# Mutating a minibinder against a bacterial SGNH hydrolase-type esterase

The binder covers a surface made mostly of loops, with a few helical residues, on a bacterial SGNH hydrolase-type esterase domain-containing protein. One part of this surface is basic, with arginine and lysine next to a leucine. Another offers aspartate, serine, threonine and histidine alongside an isoleucine.

Target sequence: MRPSGNHITGRSWTIAHLLLLVGLAACSTSTPPLPQLAPDAVVLAYGDSLTYGTGAGGDQSYPAVLERLVRRRVINGGVPGELSGDGAKRLAALLDEHRPQLLILCHGGNDLLRKRDADNIETNLRTMIGLARERNIPVVLVGVPRPGLLLSVPDFYRKIAREFGLPLEAEVLPQIEGDRALKSDSIHPNADGYRLLAQRIYALMRSAGAV

Starting binder, a helical protein of 68 residues: VEEEVAGLDAMLAHGEISFEDFEEDVRALGQEGVLAEIRRIQEDPALSPAEKYRAVRRAFRRYARRRR

At the start, binder Glu4 forms a salt bridge with target Lys115, while binder Asp21 and Asp25 pair with target Arg114. Binder Ala10, Met11 and His14 line the contact face of helix 1, and Glu16, in the following loop, hydrogen-bonds to target Thr54 and His188.

All structures and outcomes here are computed predictions, and no binding has been measured. Each design is made from and compared with the best so far, called the reference.

## Design 1: Q31E and V56F

With Q31E and V56F, predicted affinity is much lower, and the binder has no reliable placement. Neither binder Gln31 in helix 3 nor Val56 in helix 4 consistently touches the target in the reference, so contacts do not explain the loss.

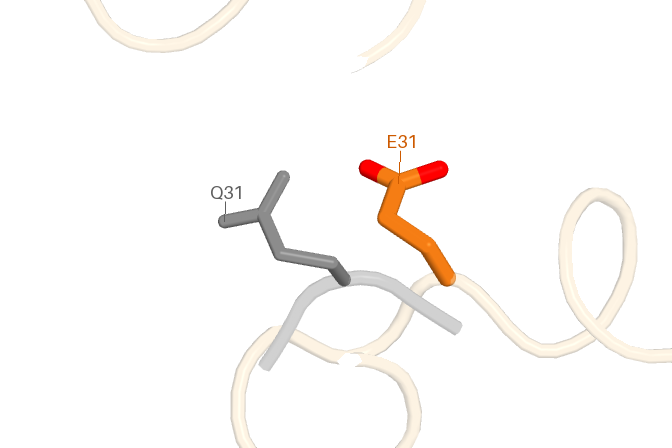
Q31E is overlaid on the reference pose, old side chain gray and new orange, with no target residue (otherwise blue) near enough to draw. The close-ups each come from a single predicted structure, whose polar contacts are dashed; the text follows the consensus of the predictions, so the two can differ.

## Design 2: D25F

D25F is predicted to be strongly deleterious. Binder Asp25, in helix 2, packs against target Arg114 and forms a salt bridge with it, whereas the mutant cannot be positioned with confidence. Replacing a small acid with a bulky, neutral ring probably removes a useful charge pair.

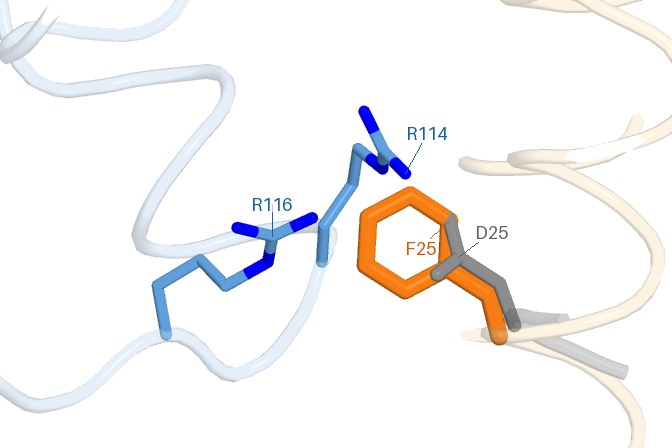
D25F is overlaid on the reference pose beside target Arg114 and Arg116.

## Design 3: D21N

D21N is expected to hurt badly. Binder Asp21, a helical turn from Asp25, also pairs with target Arg114, and the mutant's pose is uncertain. Asparagine keeps nearly the same shape and can still hydrogen-bond, which suggests that the negative charge itself matters.

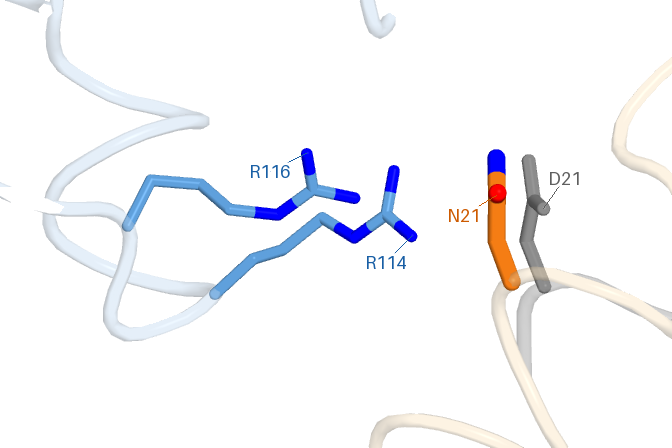
D21N appears on the reference pose with target Arg114 and Arg116.

## Design 4: M11G and D25E

Together, M11G and D25E are predicted to destabilize the complex greatly, leaving no dependable pose. Glycine removes the binder Met11 side chain that rests against target Leu113 and Arg114. Glutamate keeps the charge at binder position 25 but lengthens its reach, which may misalign the salt bridge. Either mutation could be responsible.

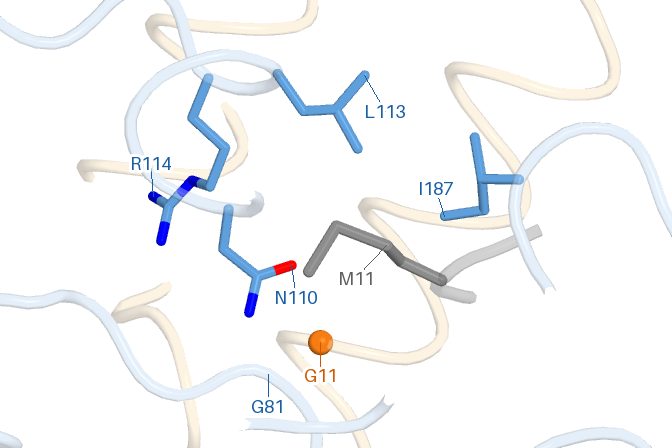
M11G is set on the reference pose among target residues including Leu113, Arg114 and Ile187.

## Design 5: E4N

Predicted affinity falls sharply with E4N. Binder Glu4, early in helix 1, forms a salt bridge with target Lys115, while the mutant finds no clear placement. The shorter, uncharged asparagine presumably cannot supply that attraction.

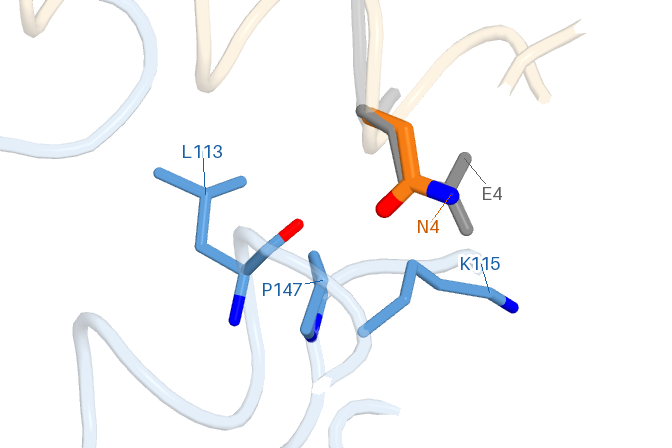
E4N is overlaid on the reference pose near target Leu113, Lys115 and Pro147.

## Design 6: E3D, M11L and H14F

The combination of E3D, M11L and H14F is predicted to be highly deleterious, and its pose is unresolved. In the reference, binder Glu3 lies against target Gly148, and binder Met11 against target Leu113 and Arg114. Binder His14 contacts target Thr54 and His188 and hydrogen-bonds to target Asp185. Phenylalanine cannot make that bond, and branched leucine may fit differently from methionine, but their effects cannot be separated.

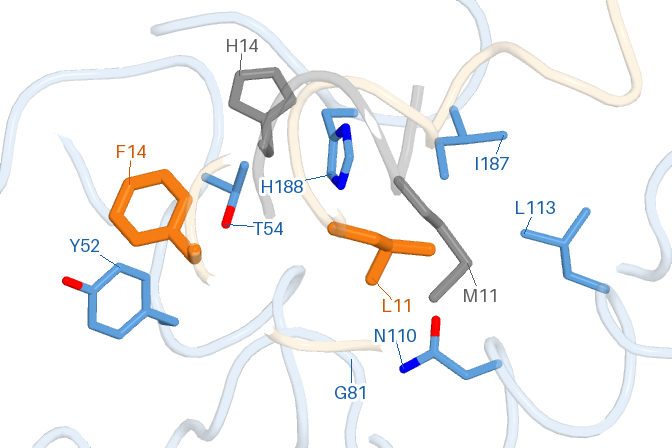
M11L and H14F are shown on the reference pose with target residues including Thr54, Leu113 and His188.

## Design 7: G7A, Q42H and F60Y

With G7A, Q42H and F60Y, predicted affinity is higher, and this design becomes the reference. Binder Ala7, like the glycine before it, only grazes target Leu113, Ser186 and Ile187. Binder positions 42 (helix 3) and 60 (helix 4) make no lasting target contact before or after. Alanine favors helices more than glycine does and may steady helix 1, though no single mutation can be credited.

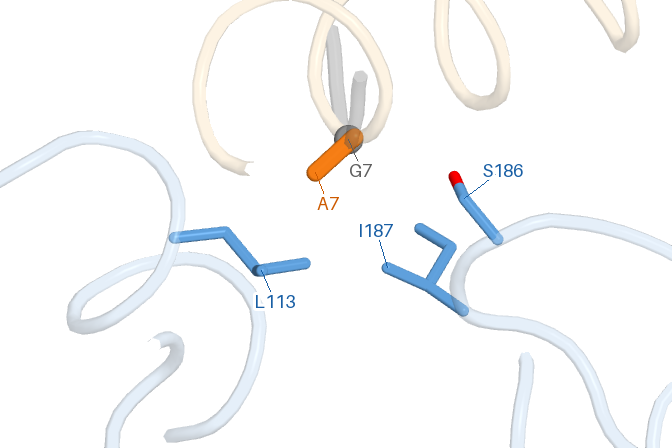
G7A is shown with target Leu113, Ser186 and Ile187.

## Design 8: A28G

A28G is predicted to be beneficial and is carried forward. Neither alanine nor glycine at this position in the binder's helix 2 engages the target consistently, so the contacts leave the gain unexplained.

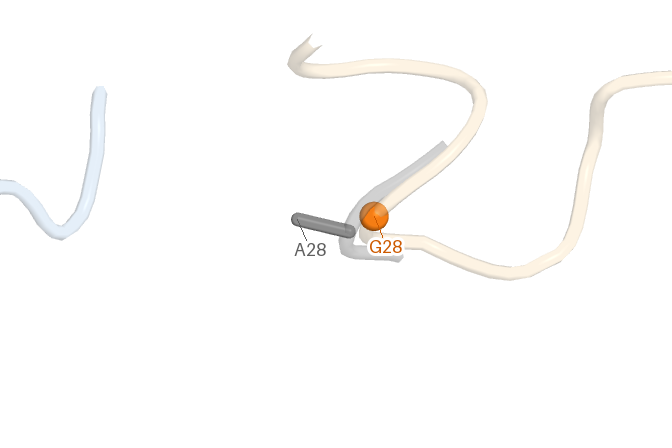
A28G is shown with no target residue close enough to draw.

## Design 9: E43D and V56F

Together, E43D and V56F are expected to help, and both join the reference. Binder positions 43 (helix 3) and 56 (helix 4) lack persistent target contacts in either form, so any effect is probably indirect. V56F also appears in design 1, where predicted affinity is much lower, so its companion mutation or the surrounding sequence seems to matter.

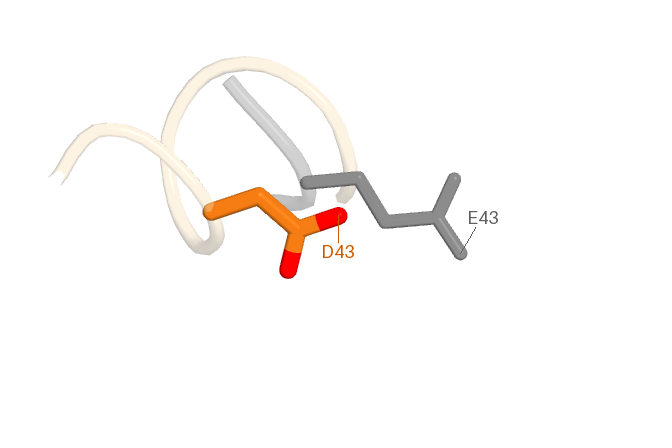
E43D appears without any target residue in drawing range.

## Design 10: E16A and E24R

E16A with E24R is predicted to destabilize the complex severely, and no trustworthy pose emerges. In the reference, binder Glu16 hydrogen-bonds to target Ser49, Thr54 and His188 and lies against target Pro80 and Gly81. An alanine side chain cannot make those bonds. Binder Glu24 only brushes target Arg116, but an arginine there could add repulsion.

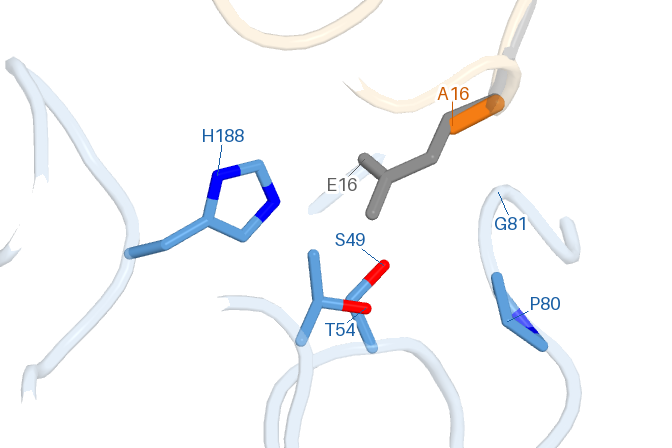
E16A is overlaid on the reference pose with target Ser49, Thr54, Pro80, Gly81 and His188.

## Design 11: E3G, A7V and A10G

Predicted affinity is far lower with E3G, A7V and A10G, and the binder's placement becomes doubtful. In the reference, binder Glu3 skims target Leu149, binder Ala7 makes a backbone hydrogen bond to target Ser186, and binder Ala10 nestles against target Asp185 and Ile187. The glycines and the β-branched valine could all weaken helix 1, and A10G also removes a packing methyl group.

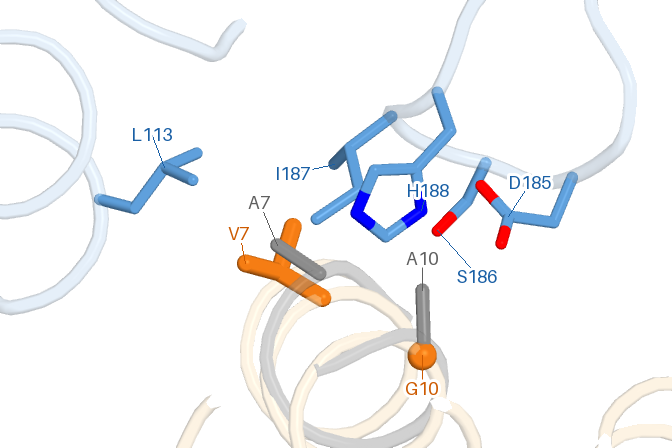
A7V and A10G are shown with target Leu113, Asp185, Ser186, Ile187 and His188.

## Design 12: M11Y

M11Y is expected to hurt greatly. Binder Met11 lies against target Asn110 and Arg114 in the current reference, while the tyrosine design has no reliable pose. A slender, flexible side chain may suit this space best. That would also fit the glycine and leucine designs, although those carry other mutations.

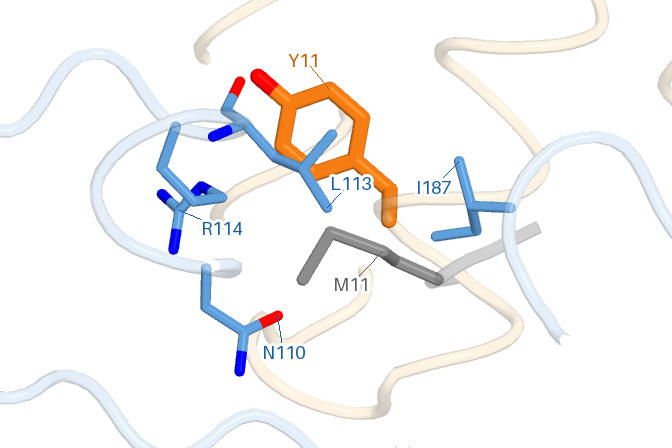
M11Y is placed on the reference pose beside target Asn110, Leu113, Arg114 and Ile187.

## Design 13: Y53L

Y53L lowers predicted affinity substantially. In the reference, binder Tyr53 in helix 4 rests against target Asp185 and hydrogen-bonds to the backbone of target Ser186. Leucine keeps no steady contact with the target, probably because it lacks both the ring's reach and the hydroxyl.

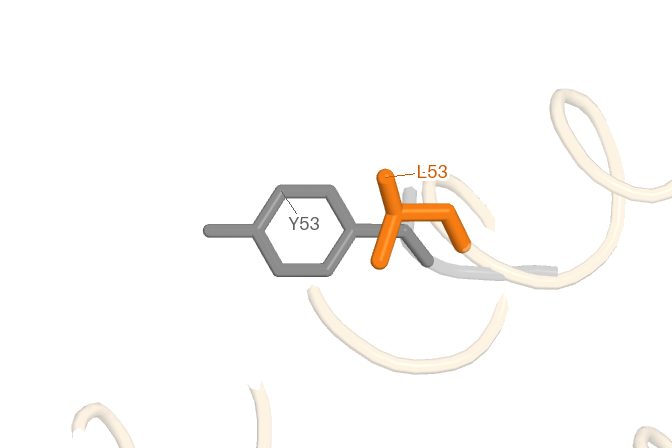
Y53L is shown with the old binder overlaid on the new pose and no target residue near enough to draw.

## Design 14: E4F, E16S and E24S

Combining E4F, E16S and E24S is predicted to be very deleterious, with no settled pose. The binder loses the acids that pair with target Lys115 (position 4), hydrogen-bond around target Thr54 (position 16) and lightly touch target Arg116 (position 24). Serine can hydrogen-bond but may be too short to replace glutamate. Given the E4N result, losing binder Glu4 might be enough by itself.

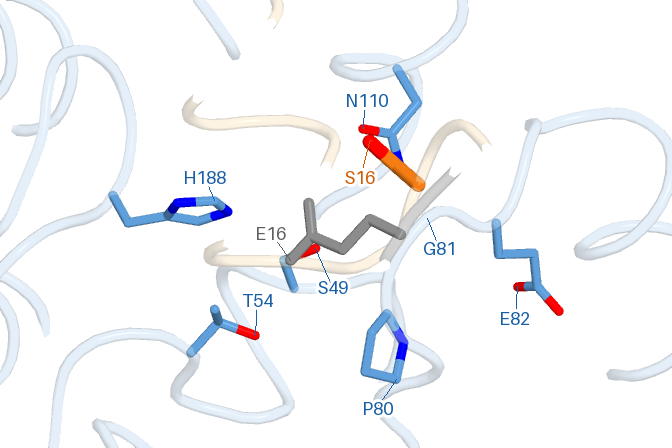
E16S is overlaid on the reference pose among target residues including Ser49, Thr54 and His188.

## Design 15: E3L, E16T and D25A

E3L, E16T and D25A give a much lower predicted affinity and an uncertain pose. Binder Glu3 has only a glancing contact with target Leu149, so the other mutations are likelier causes. Threonine lacks the length and charge of binder Glu16, and alanine cannot keep binder Asp25's salt bridge to target Arg114.

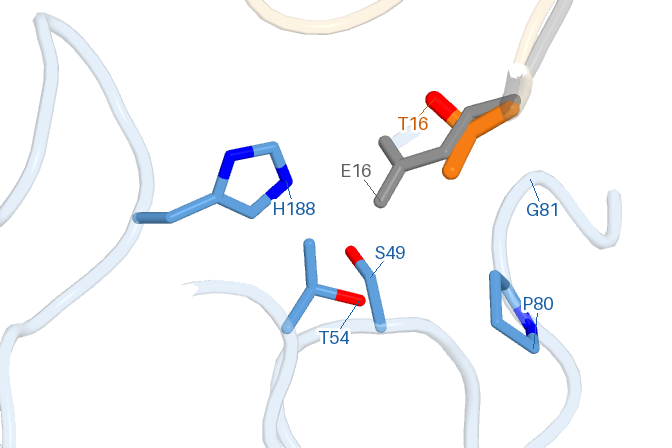
E16T is shown with target Ser49, Thr54, Pro80, Gly81 and His188.

## Design 16: E16P and D21S

The pair E16P and D21S is predicted to destabilize the complex strongly, and the binder cannot be confidently placed. Proline removes the hydrogen-bonding carboxylate of binder Glu16 and constrains the loop. Serine removes the charge of binder Asp21, which in this reference lies against target Arg114 and forms a salt bridge with target Arg116. Both losses plausibly contribute.

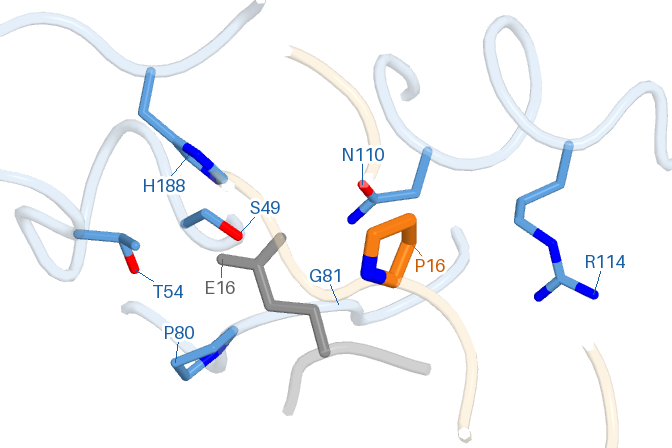
E16P appears on the reference pose with target residues including Ser49, Thr54, Pro80 and His188.

## Design 17: A7E, D9L and Y53D

A7E, D9L and Y53D together are expected to hurt. Binder Glu7 packs against target Leu113 and Ile187, replacing alanine's backbone hydrogen bond to target Ser186, while binder position 9 stays out of steady contact. Binder Asp53 gives up the tyrosine's contacts and puts a negative charge near target Asp185, which probably repels it. The hydrogen bonds from binder Ala6 to target Ser186 and from binder His14 to target Asp185 also disappear.

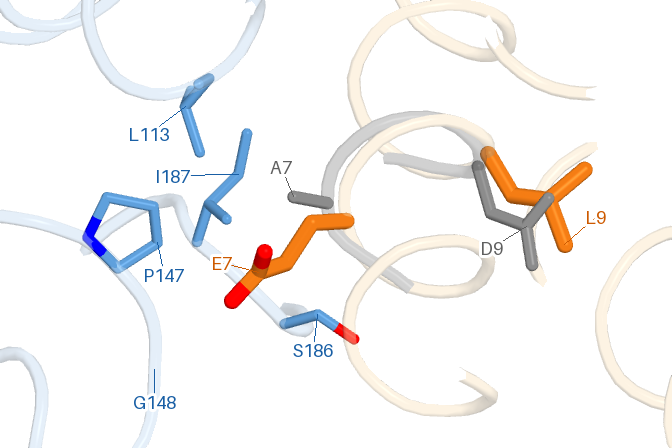
A7E and D9L are shown with target Leu113, Pro147, Gly148, Ser186 and Ile187.

## The resulting binder

Design 9 is the best overall, with a predicted affinity far higher than that of the starting binder. It carries G7A, A28G, Q42H, E43D, V56F and F60Y.

Final sequence: VEEEVAALDAMLAHGEISFEDFEEDVRGLGQEGVLAEIRRIHDDPALSPAEKYRAFRRAYRRYARRRR

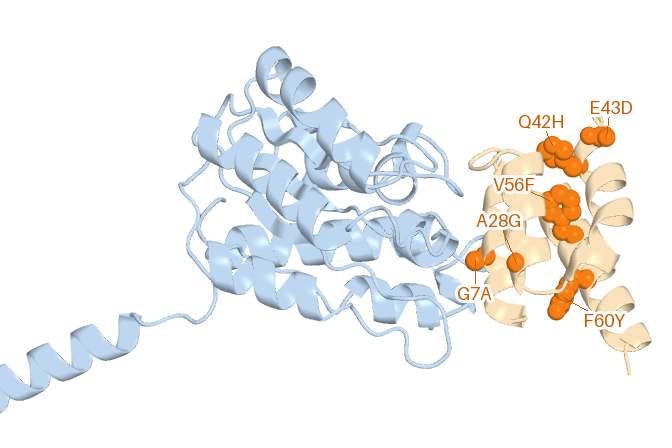
The whole final complex is shown with the target pale blue, the binder pale orange and the side chains that differ from the start as orange spheres.

## What this target wants from a binder

The predictions favor acids facing the target's basic stretch: binder Glu4 for target Lys115, and binder Asp21 and Asp25 for target Arg114 and Arg116. They also favor flexible Met11 on the binder against target Asn110 and Arg114, and binder Tyr53 reaching target Asp185 and Ser186. Single mutations support each of these choices.

Combined mutations suggest, less firmly, keeping binder Glu16 as a long hydrogen-bond acceptor for target Ser49, Thr54 and His188, binder His14 as a polar ring beside target Asp185, and small, helix-forming alanines at binder positions 7 and 10.

The predictions disfavor neutralizing the interface acids, placing a bulky ring at binder position 11 and, probably, bringing an acid near target Asp185. The predicted gains all preserve the starting contact residues, and apart from G7A their mutations lie outside the interface, where contacts alone do not explain the benefit.